The target is a YbjN domain-containing protein from Alphaproteobacteria.

Target sequence: MKHTKVENLDIPYNPLDVIEDIIISNGWEFERDKNKNLHVEVGGNWCEYQLSFGYNEANNIIYISCALDIRISQQKHKEVFSLLAKINEKLTLGHFEVWLEDGWPIYRCSIPFTPNLQLCKKQIERISALTLEECDKFYPAFQFLAWGDKDANESIRNLMLETKGEV

Starting binder: NFLEKKMKELMKLFMEILIILEALAKILHDDDSSDSDDDDDEEKYLENELMNLMKEYMRLMRQFRRKLGGGDDRRKEFIELFRRYILQQ

In silico complex, binder last:
Amino acid sequence: MKHTKVENLDIPYNPLDVIEDIIISNGWEFERDKNKNLHVEVGGNWCEYQLSFGYNEANNIIYISCALDIRISQQKHKEVFSLLAKINEKLTLGHFEVWLEDGWPIYRCSIPFTPNLQLCKKQIERISALTLEECDKFYPAFQFLAWGDKDANESIRNLMLETKGEV
Amino acid sequence: NFLEKKMKELMKLFMEILIILEALAKILHDDDSSDSDDDDDEEKYLENELMNLMKEYMRLMRQFRRKLGGGDDRRKEFIELFRRYILQQ
């Protein structure tokens, strides 16, 4: 064949519509916001997580994020940066961040999407499970930072990050 | 006040959970020694305690968060911030 086949035969395809079908098939409660992003409340070991999916059509990127129901004081900026550096070096996929003005700890992962390919349900479920697993694993560190004082934070934070790679 | 007392109660429970996590980490670090039945029983006991405490923590945190203003307000706040921070709009 003389060209990349039928590159324009795919009708407008929003991968969030496929993700919504996955969410519905699993019986999960969700909502769409004004920009058609998907927001799912998922029970975890520590809180109800806000698992969210967005789509950047211009770059063909699916955004996956998960908010921890913790509010970290702006006065803890330096402790937050230190914690984030230690956590993120242990991650294979994605990263944690804290929206400093709002105090929200967020895990986020971005996935390139190829419009001509079907979005694999099992891959979305796997990435969502990984996201929730990382949130469950590191939630205690963020919660302790939010509640603890300086001396207690340092001692317990070292324990929760394990000594495997760092304090 | 009531919310302050509830938060202190939650902090105590959270610290108990962390103590158990520390104890479990020490057992796993020590697991290459000739395995004694005492270590297996202690690990199983601590894992069961952890599960019970995490369930109680989650129950109390749901009550605490509900009294702070309801989940709808927090969810609406997050949805608005998601657009600003994640989608860069």
């Amino acid at each position: 064949m003389k060209h990349t086949k039928v590159e324009n035969l795919d009708i407008p395809y929003n991968p969030l519509d496929v993700i919504e079908d996955i969410i519905i098939s699993n019986g999960w409660e969700f909502e769409r916001d004004k920009n058609k992003n998907l927001h799912v409340e998922v029970g975890g070991n520590w809180c109800e997580y806000q698992l969210s999916f967005g789509y950047n059509e211009a770059n063909n990127i699916i955004y996956i994020s998960c908010a921890l129901d913790i509010r970290i004081s702006q006065q803890k900026h330096k402790e937050v940066f230190s914690l984030l550096a230690k956590i993120n070096e242990k991650l294979t996929l994605g990263h944690f961040e804290v929206w400093l003005e709002d105090g929200w700890p967020i895990y986020r992962c971005s996935i390139p999407f190829t419009p001509n390919l079907q979005l694999c349900k099992k891959q979305i479920e796997r990435i969502s499970a990984l996201t929730l697993e990382e949130c469950d694993k590191f939630y205690p560190a963020f919660q302790f930072l939010a509640w603890g004082d300086k001396d207690a934070n340092e001692s317990i934070r070292n324990l929760m990050l394990e000594t495997k790679g760092e304090v | 006040n009531f919310l302050e007392k509830k938060m202190k109660e939650l902090m105590k429970l959270f610290m108990e959970i962390l103590i158990i996590l520390e104890a479990l980490a020490k057992i796993l670090h020590d697991d290459d020694s000739s395995d004694s039945d005492d270590d297996d029983d202690e690990e199983k006991y601590l894992e069961n305690e952890l599960m019970n405490l995490m369930k109680e923590y989650m129950r109390l945190m749901r009550q605490f968060r509900r009294k702070l203003g309801g989940g709808d307000d927090r969810r609406k706040e997050f949805i608005e911030l998601f657009r600003r921070y994640i989608l860069q709009q």

All structures and binding outcomes here are predictions, with no measurements behind them.

From what the model says, lysine in place of Ile79, in the binder's third helix, likely enhances binding. Isoleucine rests against the target's Asp33 and His39, whereas lysine, in a shifted pose, forms a salt bridge with Glu31 and touches Gln50. A positive side chain plausibly suits this acidic stretch better than a hydrocarbon does. This candidate becomes the parent sequence.

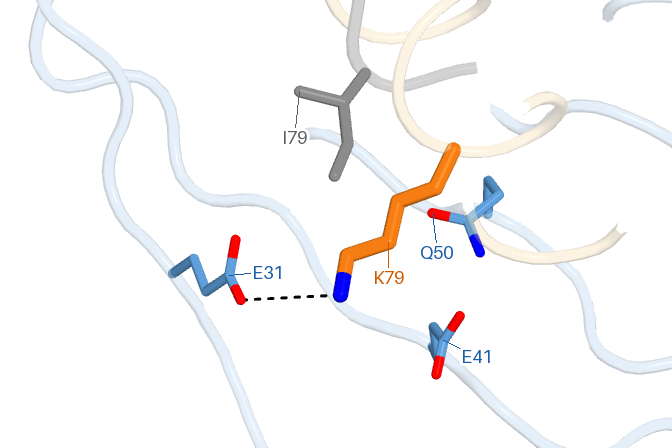
Lysine in place of Ile79 near target Glu31, Glu41 and Gln50, with the old side chain gray, the new one orange and target residues blue. Here and below, any dashes link polar atoms that lie close in one sampled model; the text goes by what most predictions agree on, which may be fewer bonds.

Between the parent sequence and a candidate with methionine in place of Tyr57 (second helix) and lysine in place of Leu81 (third), the better predicted binder is the parent, by far. Met57 trades the target's Trp46 for Trp147. Lys81 pairs with target Asp102 but also approaches the like-charged Arg71. The pose moves, and binder Met7, Leu10 and Met11 all leave Trp147, a loss either edit could cause.

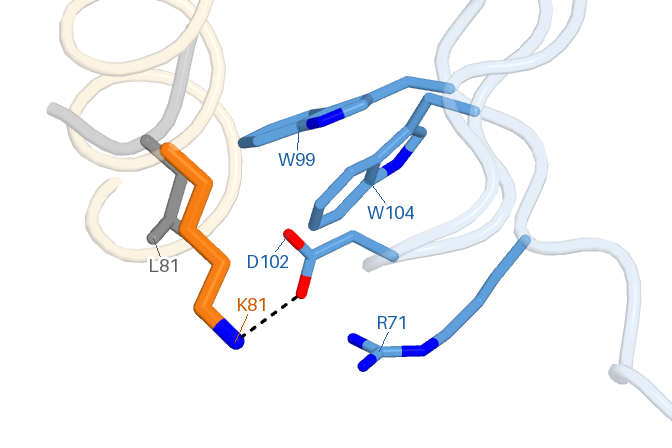
Lysine in place of Leu81, with target Arg71, Trp99, Asp102 and Trp104.

What leucine in place of Phe82, in the third helix, is expected to do to binding is weaken it. Phenylalanine spans the target's Gln50, Ser52, Ser65, Ala67 and Ile106, while leucine reaches only Ser52 and Trp99. A broad, flat ring probably covers these strands better than a smaller branched chain.

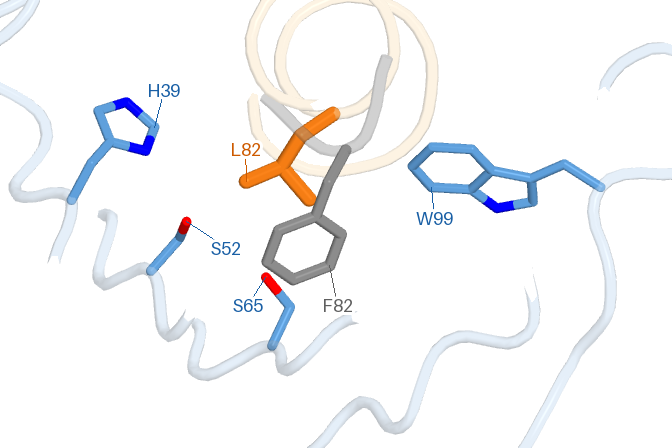
Leucine in place of Phe82, with target His39, Ser52, Ser65 and Trp99.

With arginine in place of Met7, phenylalanine in place of Met15 and histidine in place of Met61, predicted binding is greatly reduced. Positions 7 (first helix) and 61 (second) both lose the target's Trp147, and Phe15 (first) keeps Phe144 but drops Ile156. Binder Arg65 also loses hydrogen bonds to Asp69 and Tyr139. Thinner hydrophobic coverage may matter, but no single edit can be blamed.

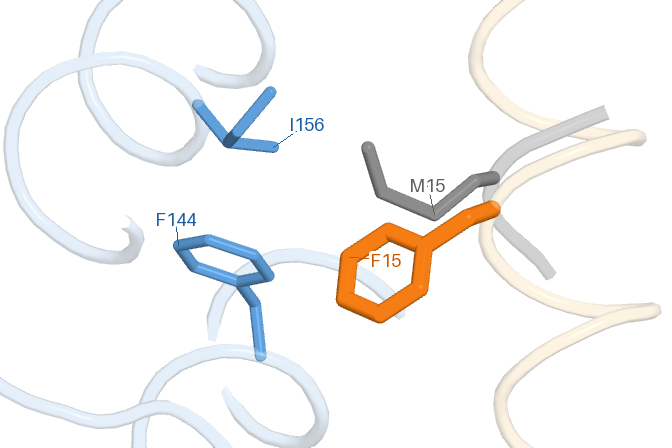
Phenylalanine in place of Met15, with target Phe144 and Ile156.

After putting asparagine in place of Tyr57, valine in place of Phe78 and alanine in place of Leu87, the computed affinity is far lower. In the parent, Tyr57 meets the target's Trp46. On the third helix, Phe78 covers Gln50, Ala67, Leu68, Asp69 and Trp104, and Leu87 lies along Asp33 to Asn35. Shrinking all three presumably removes too much surface, though the candidate's placement is too uncertain to read new contacts.

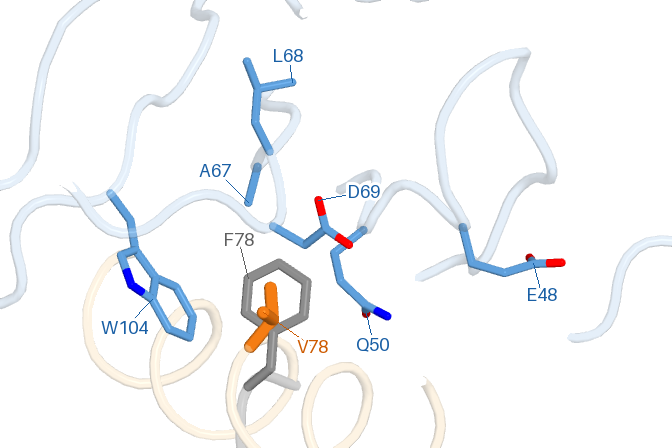
Valine in place of Phe78, with target Glu48, Gln50, Ala67, Leu68, Asp69 and Trp104.

The model suggests that tryptophan in place of Phe14, together with arginine in place of Lys79, sharply diminishes binding. Phe14, in the first helix, nestles among the target's Trp46, Pro140, Gln143, Phe144 and Trp147. Tryptophan loses them all and only grazes Val167 in an altered pose, so it may be too bulky for the site. Arg79 switches its salt bridge from target Glu31 to Glu41.

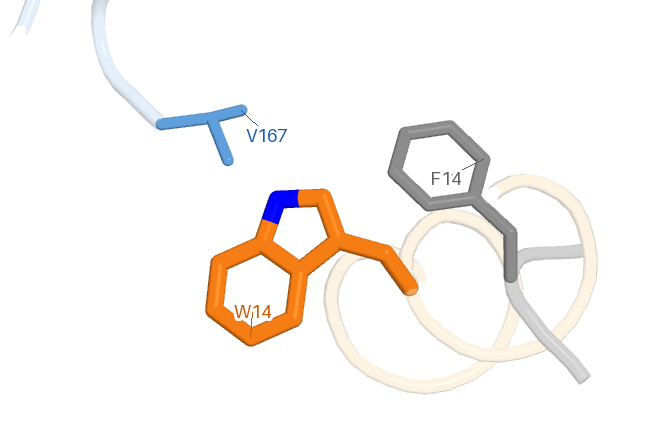
Tryptophan in place of Phe14, with target Val167.

Set against a candidate with tyrosine in place of Ile17, lysine in place of Glu22 and alanine in place of Met61, the parent sequence is the better predicted binder. Lys22, in the first helix, exchanges the target's Leu159 for a salt bridge with Glu162. However, nearby Tyr17 loses Trp46 and Ala61 loses Trp147. The new charge pair apparently cannot make up for the lost packing.

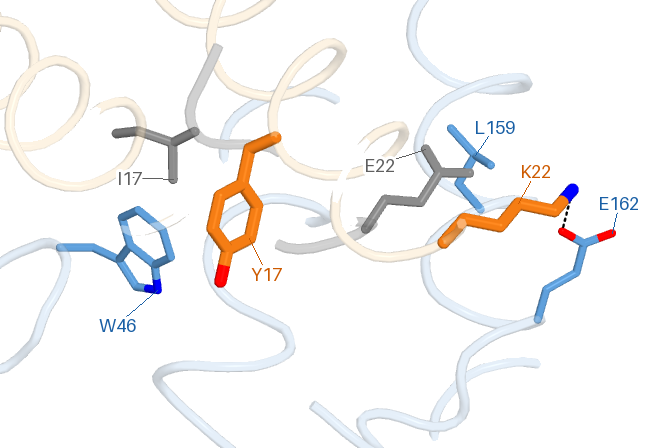
Lysine in place of Glu22 and tyrosine in place of Ile17, with target Trp46, Leu159 and Glu162.

The modelled effect of arginine in place of Met7, glutamate in place of Leu21 and histidine in place of Met54 is to strengthen binding. This time Arg7 stays against the target's Trp147. Leu21, in the first helix, only brushes Trp46, whereas glutamate pairs with Lys164. His54, in the second, keeps methionine's contacts with Asn45 and Trp46 and hydrogen-bonds to the Asn45 backbone. Adding polar bonds while preserving packing may explain the gain. All three edits enter the parent sequence.

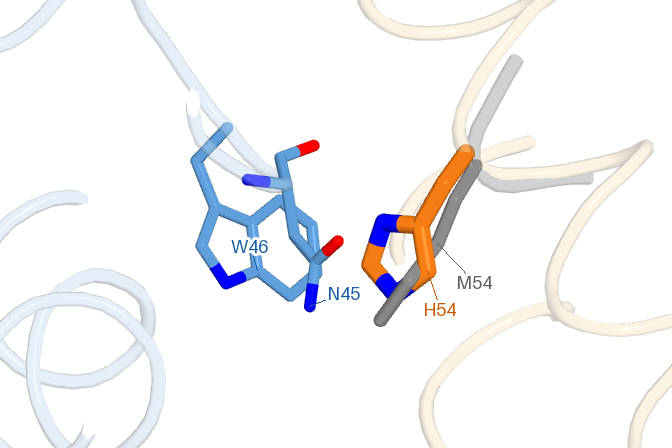
Histidine in place of Met54, with target Asn45 and Trp46.

Predicted binding with leucine in place of Met11 and lysine in place of Met58 is, tentatively, reduced. Leu11, in the first helix, keeps the target's Phe144 but swaps Trp147 for Ala152. Lys58, in the second, gains a hydrogen bond to the backbone of target Gly44 and loses Cys47. Binder Tyr57 and Arg62 also lose their bonds to Gln143 and Glu48. Flexible, uncharged methionine may fit better at either position.

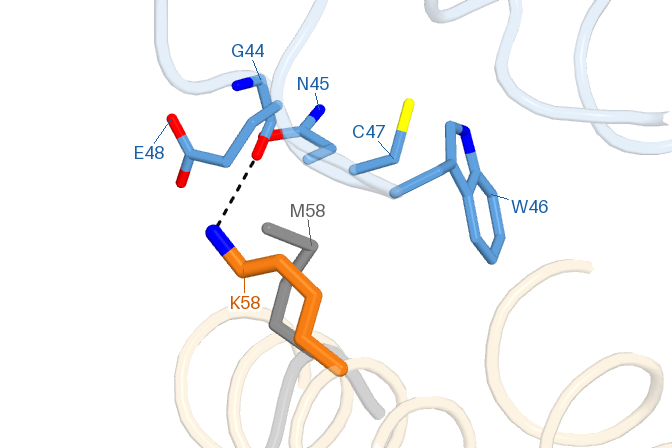
Lysine in place of Met58, with target Gly44, Asn45, Trp46, Cys47 and Glu48.

With arginine in place of Ile17 and serine in place of Arg83, the expected affinity is much lower. Arg17 still touches the target's Trp46 and bonds to the Asn45 backbone. Ser83, in the third helix, gives up His39 and a salt bridge with Glu31 for hydrogen bonds to Asn35 and Asn37. The lost charge pair may contribute, but the pose also changes, so the cause is uncertain.

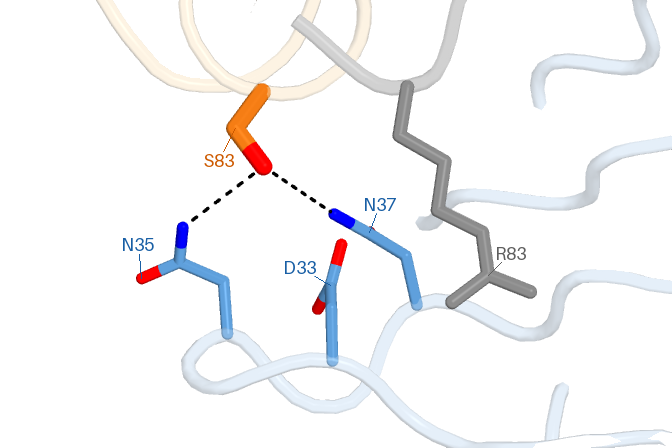
Serine in place of Arg83, with target Asp33, Asn35 and Asn37.

According to the model, threonine in place of Phe14 and histidine in place of Tyr57 together likely enhance binding. Threonine retains the target's Trp46, Pro140 and Phe144 and now hydrogen-bonds to Gln143. Histidine preserves tyrosine's contact with Trp46 and bond to Gln143. Smaller polar side chains may fit this spot more comfortably, though neither edit is tested alone. Binder Glu21 loses its salt bridge to Lys164, so that pairing seems dispensable. This is the new parent sequence.

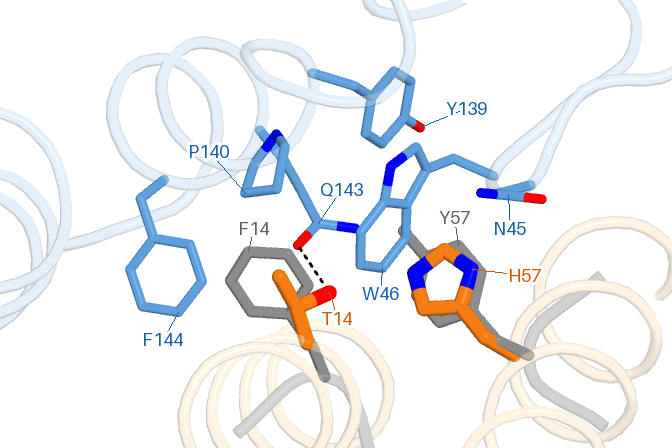
Threonine in place of Phe14 and histidine in place of Tyr57, with target Asn45, Trp46, Tyr139, Pro140, Gln143 and Phe144.

Of the parent sequence and a candidate with arginine in place of Lys79, neither is clearly the better predicted binder, so lysine stays. Arginine keeps the target's Gln50 but loses the Glu31 salt bridge. Positive charge may count for more here than a particular pairing. This also points toward Trp14 as the trouble in the earlier double edit, although that parent was different.

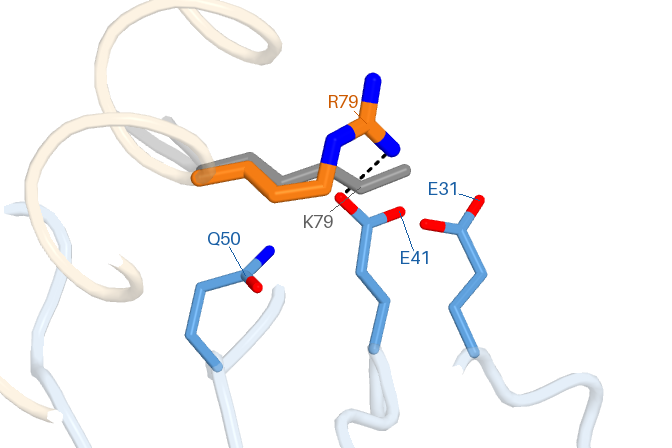
Arginine in place of Lys79, with target Glu31, Glu41 and Gln50.

What phenylalanine in place of Arg62, in the second helix, does to computed binding is leave it about as is. The salt bridge to the target's Glu48 disappears, as does the one from binder Arg65, and the ring finds no lasting partner. Pairing with Glu48 seems to add little. The parent keeps arginine.

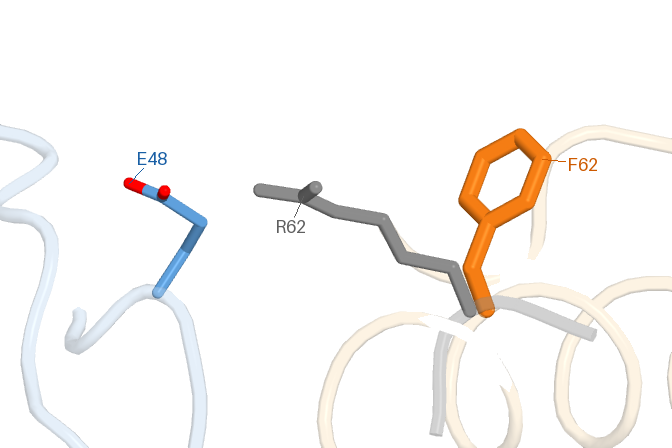
Phenylalanine in place of Arg62, with target Glu48.

Modelled binding with glutamine in place of Glu22 is essentially unchanged. Both side chains only skim the target's Leu159, which is probably why removing the charge hardly registers. The edit is not kept.

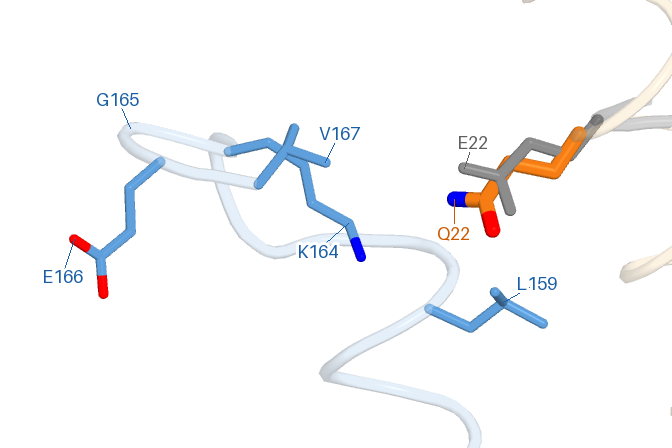
Glutamine in place of Glu22, with target Leu159, Lys164, Gly165, Glu166 and Val167.

With histidine in place of Met61, tyrosine in place of Phe82 and tyrosine in place of Leu87, the predicted affinity is about the same. His61 leaves the target's Trp147 for Cys47 and Asp69, hydrogen-bonding to the latter. Tyr82 moves toward Asn37 and His39, keeps Ser52 and bonds to the Gly54 backbone. Tyr87 leaves Asp33 to Asn35, touching Tyr63 and bonding to Asn37 and the Tyr55 backbone. These gains may simply offset lost packing, and the parent stands.

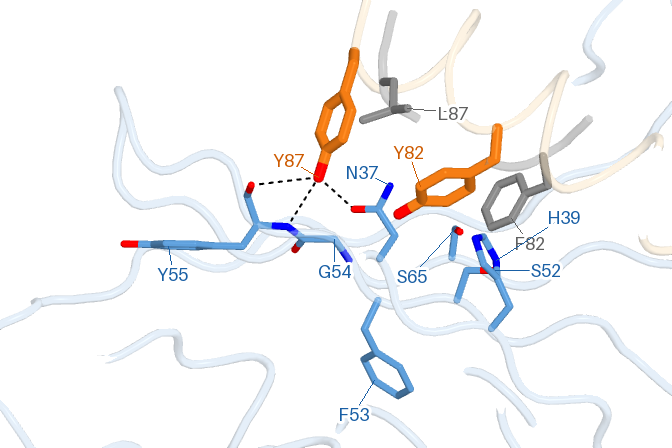
Tyrosine in place of both Phe82 and Leu87, with target Asn37, His39, Ser52, Phe53, Gly54, Tyr55 and Ser65.

The best design overall carries Arg7, Thr14, Glu21, His54, His57 and Lys79. It is predicted to bind far better than the starting binder, with a confidently modelled interface.

Final binder: NFLEKKRKELMKLTMEILIIEEALAKILHDDDSSDSDDDDDEEKYLENELMNLHKEHMRLMRQFRRKLGGGDDRRKEFKELFRRYILQQ

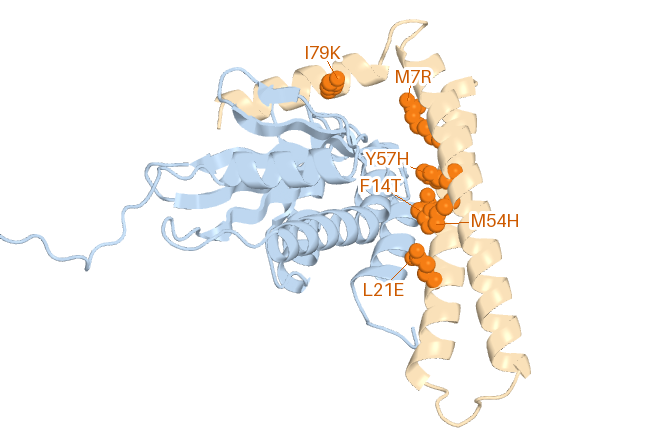
The final complex, with the target pale blue, the binder pale orange and side chains that differ from the start as orange spheres.

The predictions favor a binder that covers two areas. Around the target's Trp46, Phe144, Trp147 and Ile156, they favor hydrophobic side chains at binder positions 10, 11, 15, 17, 18 and 58. Alongside these go modestly sized hydrogen-bonding residues: Thr14 and His57 facing the target's Gln143, and His54 facing its Asn45. Most of that evidence comes from combined edits.

Across the target's strands, they favor an aromatic ring at binder position 82, probably another at 78, and positive charge at 79 and perhaps 83, near target Glu31. Binder positions 22 and 62 look tolerant. The things to avoid are extra bulk at 14, shrinking the third helix's aromatic anchors, and pulling the first helix off the target's Trp147. A new salt bridge or hydrogen bond is no guarantee of better predicted binding when packing is lost with it.